The surface covered by the binder is a mixed patch on dUTP diphosphatase, a bacterial enzyme that breaks down dUTP and so helps keep uracil out of DNA. The patch combines an exposed aromatic ring, a few small residues and a proline, and a scatter of charged side chains of both signs. The binder is a small helical protein that lays its second and third helices across it.

Target sequence: MERINVAVEAGCKVPRRGDDDSAGLDLSVSKDVSIPASGHKMCHTGVHVQIPKNHVGLVFIRSSVGAKRHVELSNGVGVIDCGYTGEVMLPLHNHGNSAQFFRAGERVAQLVIVPCVMTDVNIVDELDETSRGDGGFGSTGKD
Starting binder sequence: GNLFFNFENLSEEDFEEFADELREVLEEAAEKDPDITEKEITDFIDVLRSYYENHGDSGDPERFYRFLIEEYGPKMTELAIEVFKKFLEKR

Folding the sequences together gives this model.
């Protein structure tokens, strides 16, 4: 299993997979926090990660927190660039009708490390033809 | 004192009865104290409910009490403890 370097501030939870088959490393809030209904807070994890070259860190809300507690990340999916070594922050947005309380150490998000292709942009006048062409949104299924 | 929000073995119906009693007490307090607002009362009760639902049988009531003091101040928190004491005494 490949390893990534992680630094964790004193008293904060170490990112871990829930089990061997889990794709993500759990991220916890570092302090007790309440998020008002329709409100938001920038929450700390105490976690710093060293993303490998040609990879990206993607931060997702945990499914139970999103589905049951109606709390999401304000930015949808957090993107952690290779080279960012600051704290992984969680911009938590409560789109529900009641304030939500999270205890320090409670797992609310997960980090997935993904290989990614780093590209430059090459501007062209038109794209090459493909069998799909510009046919999206079910157009290939009309026949 | 030494009584904190230990919601262990409290049914949802009983919790909501406590919450209703607490809202009445806090609304009465808000009539005398302009620093207590309806939104703050609702948020406070929502936080208690969120704690009950997610941490009530395995929580740390003393830590939660300290969080409420820091977040909402001693006045609302101590009123809530007194309401909870009286609620438990009726059971």

On the target, strand residues Val33, Ser34, Lys41, Gln100 and Phe101 formed much of the patch. Loops supplied Asp32, Pro36, Ala37, Ser98, Ala99, Arg103, Ala104 and Glu106, and a helix supplied Arg69. Phe101 was the main greasy feature. In the starting design, the binder's Val47, Ser50, Tyr51, His55, Phe64 and Phe67 all lay against it. Around that ring, the binder's Arg63 formed a salt bridge with the target's Asp32, its Glu71 formed one with Lys41, and its Asn54 hydrogen-bonded to Arg69.

No effect on binding described here was measured: each comes from a computed interface score, and the structures are models too. Each mutant was built on the running best, which at first was the starting design. A replacement was carried forward only if it scored above that design.

## Mutant 1: Asn54 to Ile

Replacing Asn54, on the binder's second helix, with Ile reduced predicted binding, so Asn stayed. Asn54 had both touched the target's Arg69 and hydrogen-bonded to it. Ile54 still rested against Arg69 but could form no hydrogen bond through its side chain. The likely reason is that a purely greasy side chain is a poor partner for a charged arginine, even when contact is kept.

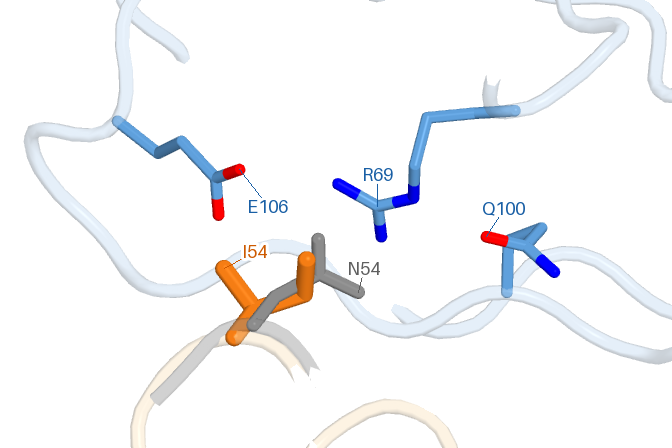
Close-up of Asn54 to Ile, with the old side chain in gray, the new one in orange and the target's Arg69, Gln100 and Glu106 in blue. Throughout, dashed lines are the polar contacts of just the one model drawn; the description keeps to bonds found in a majority of the models.

## Mutant 2: Arg63 to His

With His in place of Arg63 on the third helix, predicted binding was essentially unchanged, and the running best kept its Arg. The original side chain had formed a salt bridge with the target's Asp32. His63 reached the same aspartate through a hydrogen bond instead. Keeping a polar link to Asp32 may have been enough to hold the score level, although a single substitution cannot show how much that link was worth.

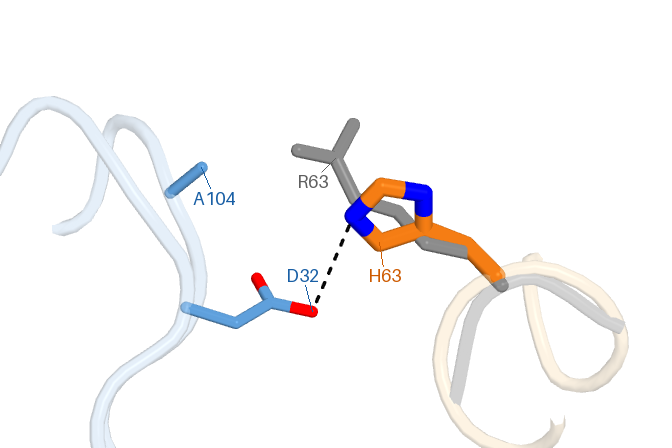
Close-up of Arg63 to His, with the target's Asp32 and Ala104.

## Mutant 3: Phe67 to Leu

Changing Phe67, also on the third helix, to Leu was predicted to weaken binding by a large margin, and the replacement was dropped. Phe67 had lain across the target's Asp32, Val33, Ser34 and Phe101. Leu67 kept three of those neighbors but lost Ser34. Elsewhere, the binder's Val47 picked up contact with Ser34, and His55 gained a hydrogen bond to Arg103. Neither gain made up the difference. Leucine is smaller and has no aromatic ring, which probably left this part of the surface less well filled.

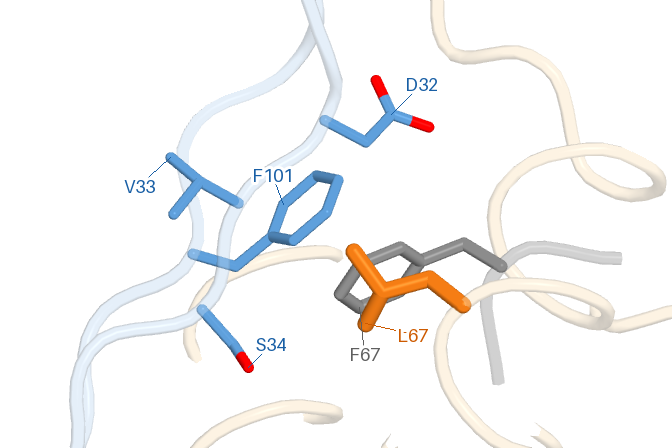
Close-up of Phe67 to Leu, with the target's Asp32, Val33, Ser34 and Phe101.

## Mutant 4: Ser50 to Glu

Putting Glu at position 50, on the second helix, gave a mutant far inferior by the score, and Ser50 was retained. The small serine had hydrogen-bonded to the target's Arg69 and Gln100 and to the backbone of Phe101, while also touching Gln100 and Phe101. Glu50 formed a salt bridge with Arg69 and still touched Gln100, but its links to Phe101 were gone. New contacts from the binder's Asp43 to Pro36 and Ala99, and a hydrogen bond from Glu71 to Ser34, did not rescue it. A plausible reading is that a larger, charged side chain suited the space beside Phe101 badly, whatever it gained at Arg69.

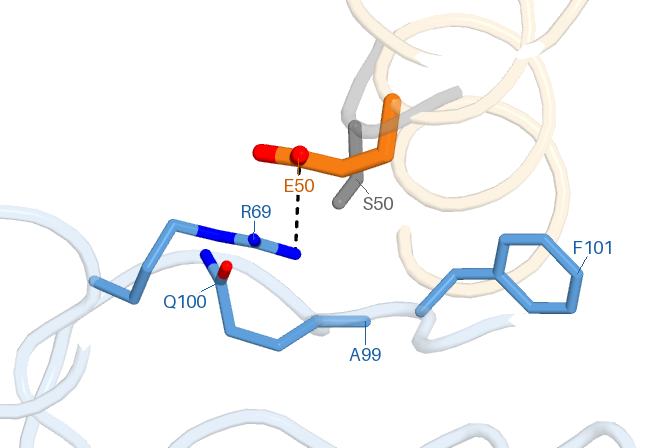
Close-up of Ser50 to Glu, with the target's Arg69, Ala99, Gln100 and Phe101.

## Mutant 5: Asp46 to Gly

Swapping Asp46, on the second helix, for Gly improved predicted binding, and Gly46 was carried into the new running best. On paper the change looked like a loss. Asp46 had touched the target's Ser98 and Ala99 and hydrogen-bonded to the backbone of Ala99, whereas Gly46 made only slight contact with those two residues. In the same model, the binder's Asp43 came to rest on Pro36. The lost hydrogen bond does not explain the gain; one possibility is that less bulk and no charge suited this close approach better.

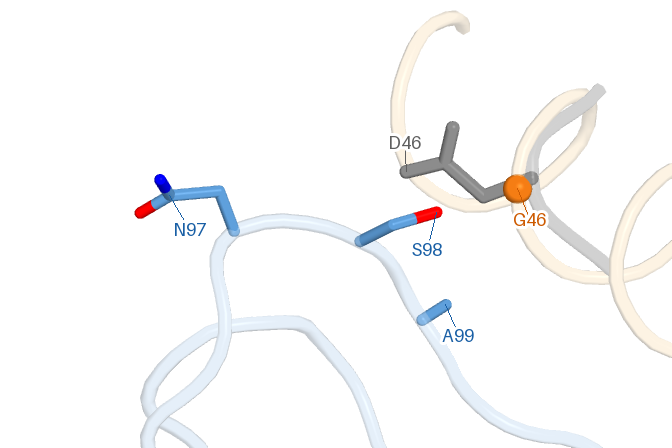
Close-up of Asp46 to Gly, with the target's Asn97, Ser98 and Ala99.

## Mutant 6: Tyr51 to Thr

The modelled interaction was about as strong with Thr at position 51, on the second helix, as with Tyr, so the running best did not change. Tyr51 had lain against the target's Phe101; Thr51 only grazed Phe101 and Arg103. The surroundings also shifted. The binder's His55 lost its contact with Phe101, and Ser58 lost a backbone hydrogen bond to Arg103. Asp57 gained a salt bridge and a backbone hydrogen bond to that arginine, while the binder's Arg63 came near it with the same charge. The new links from Asp57 may have offset the lost aromatic contact, but with so many changes this remains uncertain.

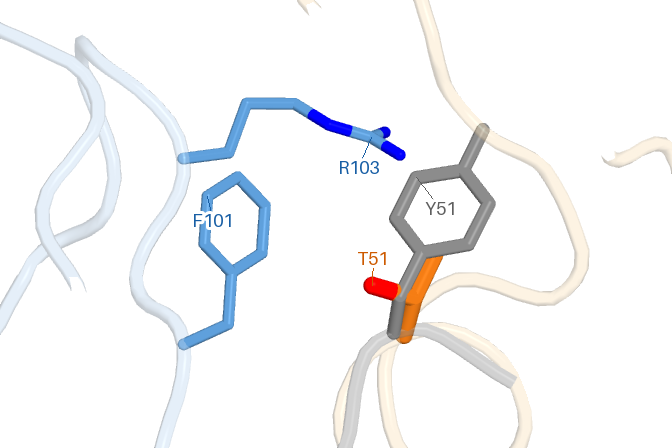
Close-up of Tyr51 to Thr, with the target's Phe101 and Arg103.

## Mutant 7: Glu71 to Leu

Predicted affinity was lower when Glu71, on the third helix, became Leu, and Glu was kept. Glu71 had held a salt bridge with the target's Lys41. Leu71 had no charge to offer and made only marginal contact with Ser34. The binder's Asp43 also lost its place against Pro36. The missing charge pairing is the simplest explanation, though the change at Asp43 may have contributed.

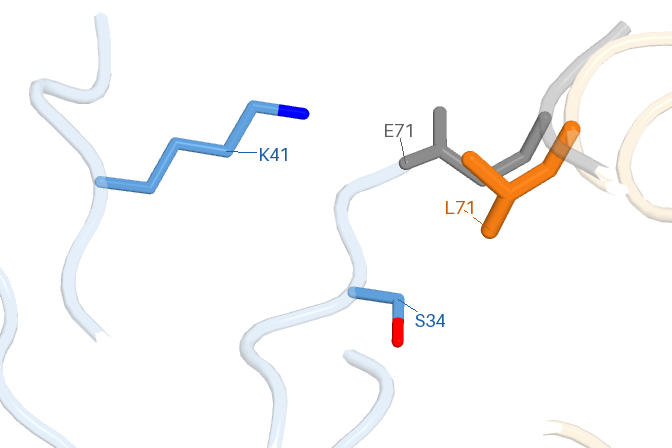
Close-up of Glu71 to Leu, with the target's Ser34 and Lys41.

## Mutant 8: Glu71 to Tyr

Tyr at the same position was likewise predicted to weaken binding, and Glu71 remained in the running best. Tyr is large and has a polar hydroxyl group, yet here it only skimmed the target's Ser34 and Lys41. The salt bridge to Lys41 was lost, this time with no other listed change in contacts. That supports the view that negative charge, more than size, was what mattered beside this lysine.

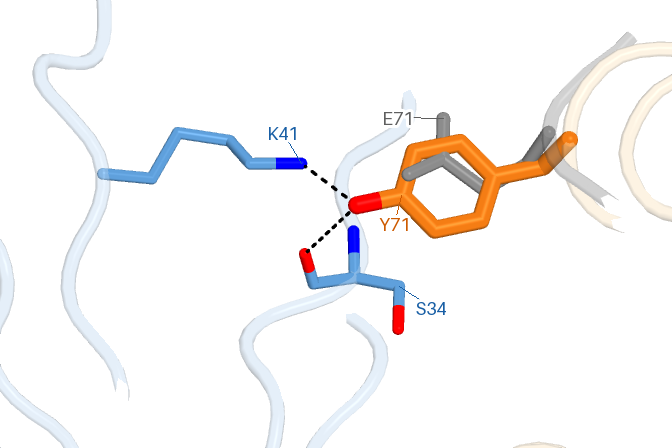
Close-up of Glu71 to Tyr, with the target's Ser34 and Lys41.

## Mutant 9: Phe67 to Lys

Replacing Phe67 with Lys made the modelled interaction much weaker, so the aromatic residue stayed. Lys67 touched the target's Asp32 and hydrogen-bonded to its backbone, but contact with Val33, Ser34 and Phe101 disappeared. The binder's Arg63 also ended up near the target's Arg103, placing like charges close together. As with Leu at this position, the probable cost was the loss of a broad aromatic side chain; one polar link to Asp32 did not replace it.

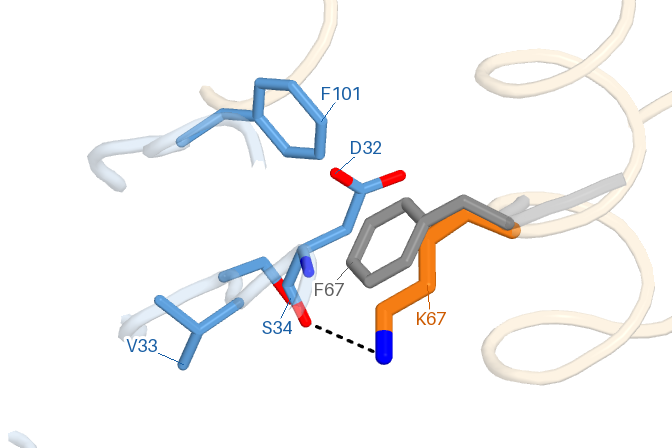
Close-up of Phe67 to Lys, with the target's Asp32, Val33, Ser34 and Phe101.

## Mutant 10: Phe64 to Glu

Glu at position 64, on the third helix, was far inferior by the score, and Phe64 was kept. Phe64 had lain against the target's Phe101. Glu64 gave up that contact and formed a salt bridge with Arg103, while the binder's Ser58 lost its backbone hydrogen bond to the same arginine. The likely lesson is that a charged side chain could not stand in for a greasy one next to Phe101, even with an opposite charge within reach.

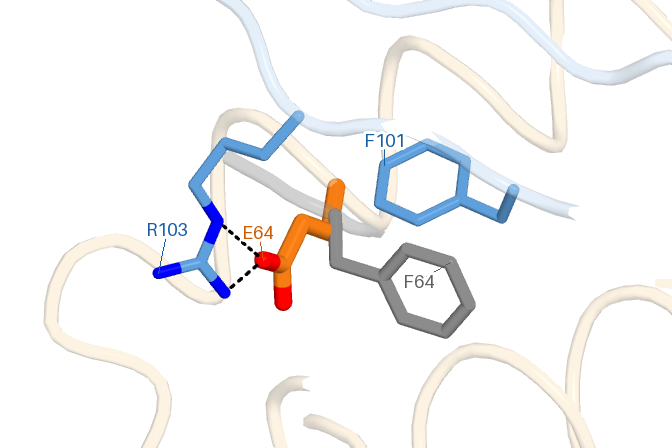
Close-up of Phe64 to Glu, with the target's Phe101 and Arg103.

## Mutant 11: Phe64 to Leu

A greasy substitute, Leu, also reduced predicted binding at position 64, though less severely than Glu had, and the running best stood. Leu64 still rested on the target's Phe101, so the list of contacts looked the same before and after. What changed was the side chain itself: leucine is smaller and not aromatic. Together, the two mutants suggest that greasiness helped here and that a full aromatic ring helped more.

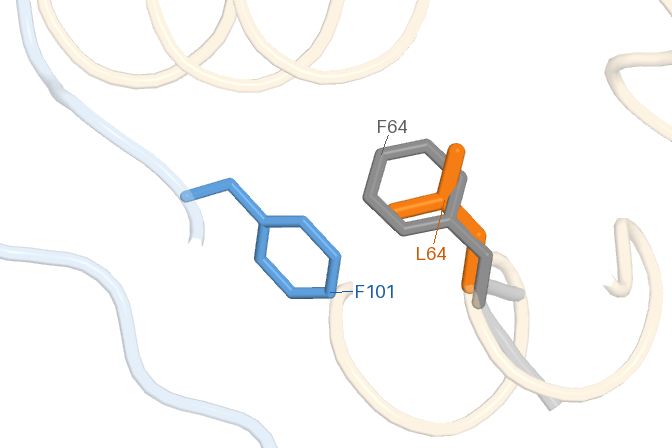
Close-up of Phe64 to Leu, with the target's Phe101.

## Mutant 12: Glu71 to Gly

Cutting Glu71 back to Gly lowered predicted affinity, and the replacement was not adopted. Gly71 had no side chain with which to reach the target, so the salt bridge to Lys41 vanished. The binder's Asp43 again lost contact with Pro36. Greasy, aromatic and absent side chains had now all scored below Glu at this position, and the one loss they shared was the charge pairing with Lys41.

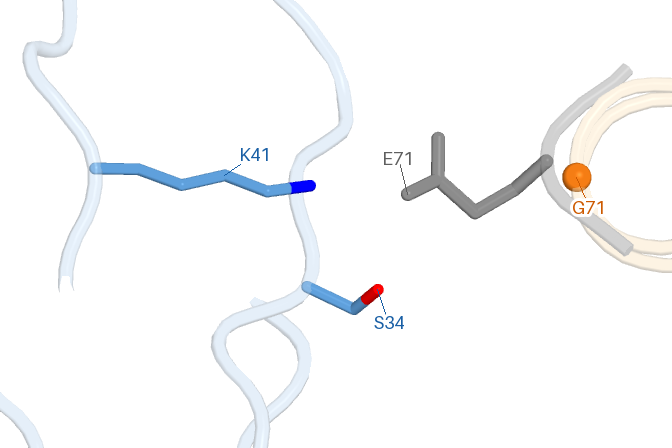
Close-up of Glu71 to Gly, with the target's Ser34 and Lys41.

## Mutant 13: Asp60 to Glu

Lengthening Asp60, in the loop between the second and third helices, to Glu left predicted binding about where it was, and Asp was retained. Both side chains carry a negative charge, and both made only faint contact with the target's Arg103. The binder's Ser58 lost its backbone hydrogen bond to that arginine, with no clear effect on the score. With so little contact before or after, a flat result is unsurprising.

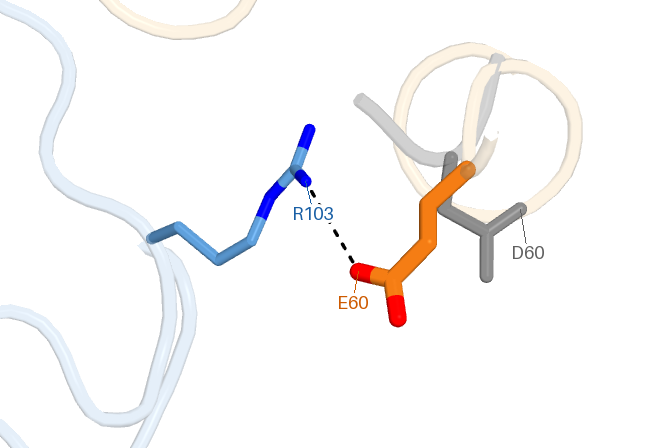
Close-up of Asp60 to Glu, with the target's Arg103.

## Mutant 14: Asp43 to Phe

Phe in place of Asp43, on the second helix, was predicted to weaken binding, so Asp43 stayed. The aspartate had rested on the target's Pro36. Phe43 spread over more of the surface, touching Ser34, Ile35, Pro36 and Ala99, and still scored worse. Contact alone therefore does not explain the result. One inference is that a bulky, greasy ring was a poor exchange for a small, charged side chain at this spot.

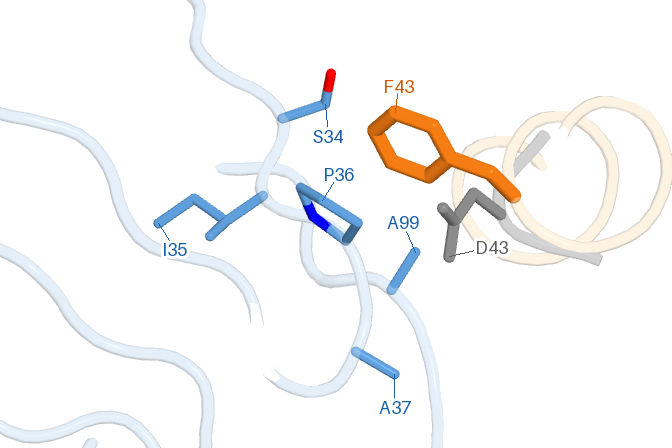
Close-up of Asp43 to Phe, with the target's Ser34, Ile35, Pro36, Ala37 and Ala99.

## Mutant 15: Gly46 to Phe

Placing Phe at position 46, where the running best now had Gly, sharply reduced predicted binding, and Gly46 was kept. Phe46 made fuller contact with the target's Ser98 and Ala99 than glycine had, but the binder's Asp43 lost its contact with Pro36. The extra touching clearly did not pay. Since Gly had also outscored Asp here, the likely explanation is that this position had little room for a side chain.

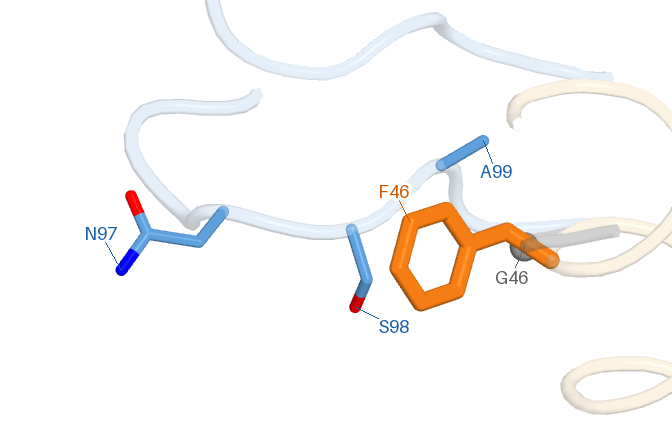
Close-up of Gly46 to Phe, with the target's Asn97, Ser98 and Ala99.

## Mutant 16: Asp43 to Gln

Gln at position 43 was inferior by the score, and the running best again kept Asp. Gln43 stayed against the target's Pro36 and hydrogen-bonded to the backbone of Ala37, so the listed contacts, if anything, looked richer. They do not account for the drop. Gln is longer than Asp and carries no charge, and either difference could have mattered.

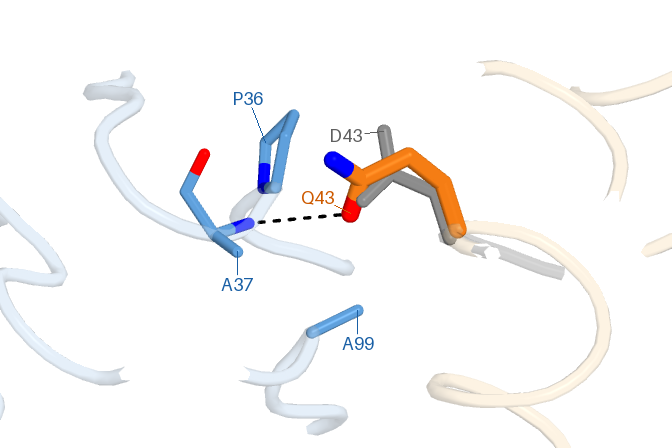
Close-up of Asp43 to Gln, with the target's Pro36, Ala37 and Ala99.

## Mutant 17: Val47 to Thr

Turning Val47, on the second helix, into Thr was predicted to strengthen binding, and Thr47 joined Gly46 in the new running best. Val47 had touched the target's Ser34 and Phe101. Thr47 kept both contacts and added a hydrogen bond to Ser34, while the binder's Ser58 lost its backbone hydrogen bond to Arg103. Threonine is close to valine in size but has a hydroxyl group, so it probably kept the fit while giving the polar Ser34 a better partner.

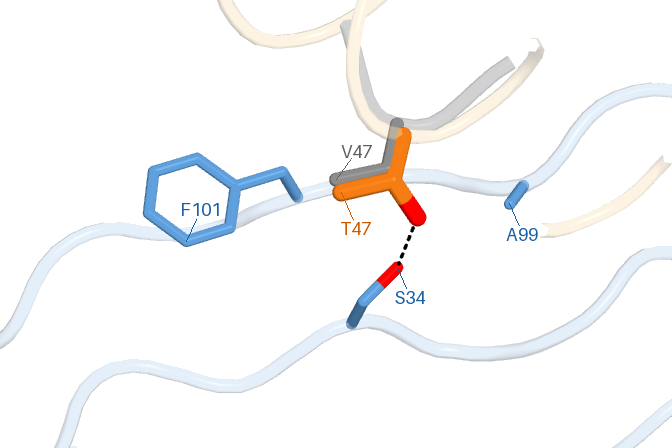
Close-up of Val47 to Thr, with the target's Ser34, Ala99 and Phe101.

## Mutant 18: Asp43 to Glu

Exchanging Asp43 for Glu reduced predicted binding, and the shorter acid was retained. In the running best, Asp43 touched the target's Pro36 and hydrogen-bonded to the backbone of Ala37. Glu43 kept the first contact and lost the second, while the binder's Ser58 regained its backbone hydrogen bond to Arg103. The charge was the same, so the added length was probably at fault. Phe, Gln and Glu, all larger than Asp, had now each scored lower here.

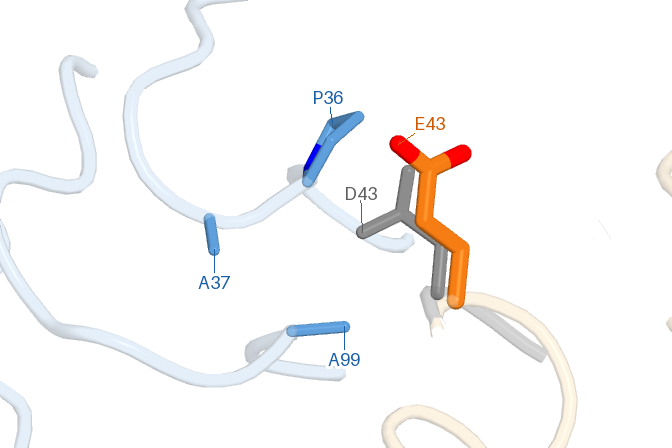
Close-up of Asp43 to Glu, with the target's Pro36, Ala37 and Ala99.

## Mutant 19: Leu3 to Tyr

Tyr in place of Leu3, in a loop near the start of the binder chain, produced no real change in predicted affinity, and Leu3 stayed. Neither side chain made lasting contact with the target. A replacement this far from the interface had little means of altering it directly, even one that added a ring and a hydroxyl group.

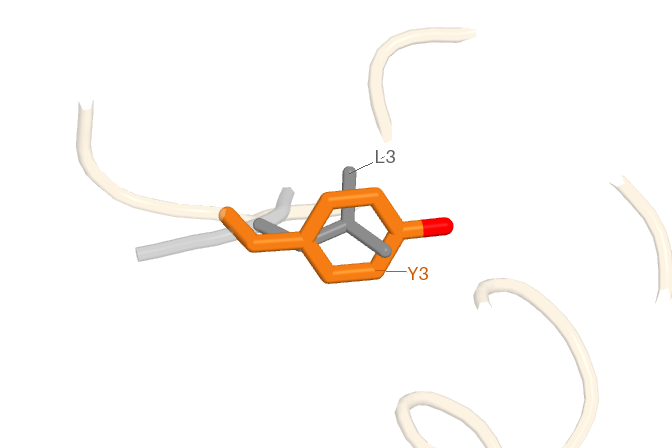
Close-up of Leu3 to Tyr, where no target residue is close enough to be drawn.

## The final design

The overall best was the running best from mutant 17, which carried two replacements, Asp46 to Gly and Val47 to Thr. Its predicted binding was far stronger than that of the starting design, and its modelled interface was a confident one. Whether it binds in reality is unknown.

Final binder sequence: GNLFFNFENLSEEDFEEFADELREVLEEAAEKDPDITEKEITDFIGTLRSYYENHGDSGDPERFYRFLIEEYGPKMTELAIEVFKKFLEKR

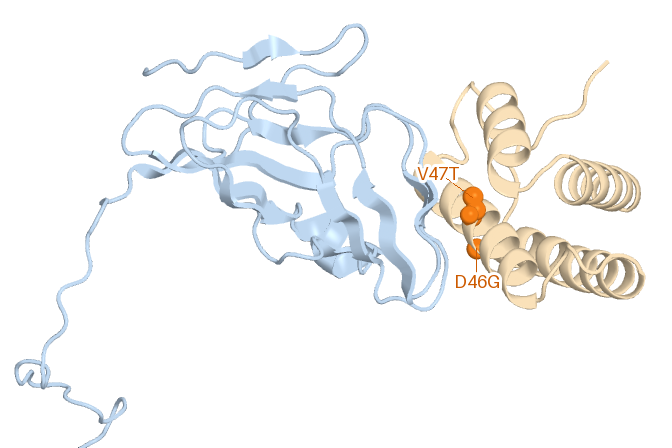
The whole final complex, with the target in pale blue, the binder in pale orange and the side chains that differ from the start as orange spheres.

## What this target wants from a binder

The predictions favored an aromatic core over the target's Phe101. Phe at binder positions 64 and 67 outscored every substitute tried, and position 67 tolerated even Leu badly. Tyr51 touched the same ring but seemed replaceable, perhaps because other contacts adjusted.

Around that core, the predictions favored matched polar partners. Position 71 called for a negative charge facing Lys41. Position 54 preferred Asn to Ile beside Arg69. At position 63, either Arg or His served opposite Asp32. Position 47 favored Thr, which could touch Phe101 and also hydrogen-bond to Ser34.

Where the second helix ran close to the target, small side chains were favored: Gly at 46, Ser at 50 and Asp at 43. The reason at 43 is the least certain, since some replacements there kept or added contacts and still scored lower.

The predictions advised against large side chains at 43 and 46, Glu at 50, and a charged side chain at 64 or 67, even when it found a new polar partner. They also warned against judging a replacement by how much it touches: Gly46 touched less and scored better, while Phe at 43 or 46 touched more and scored worse.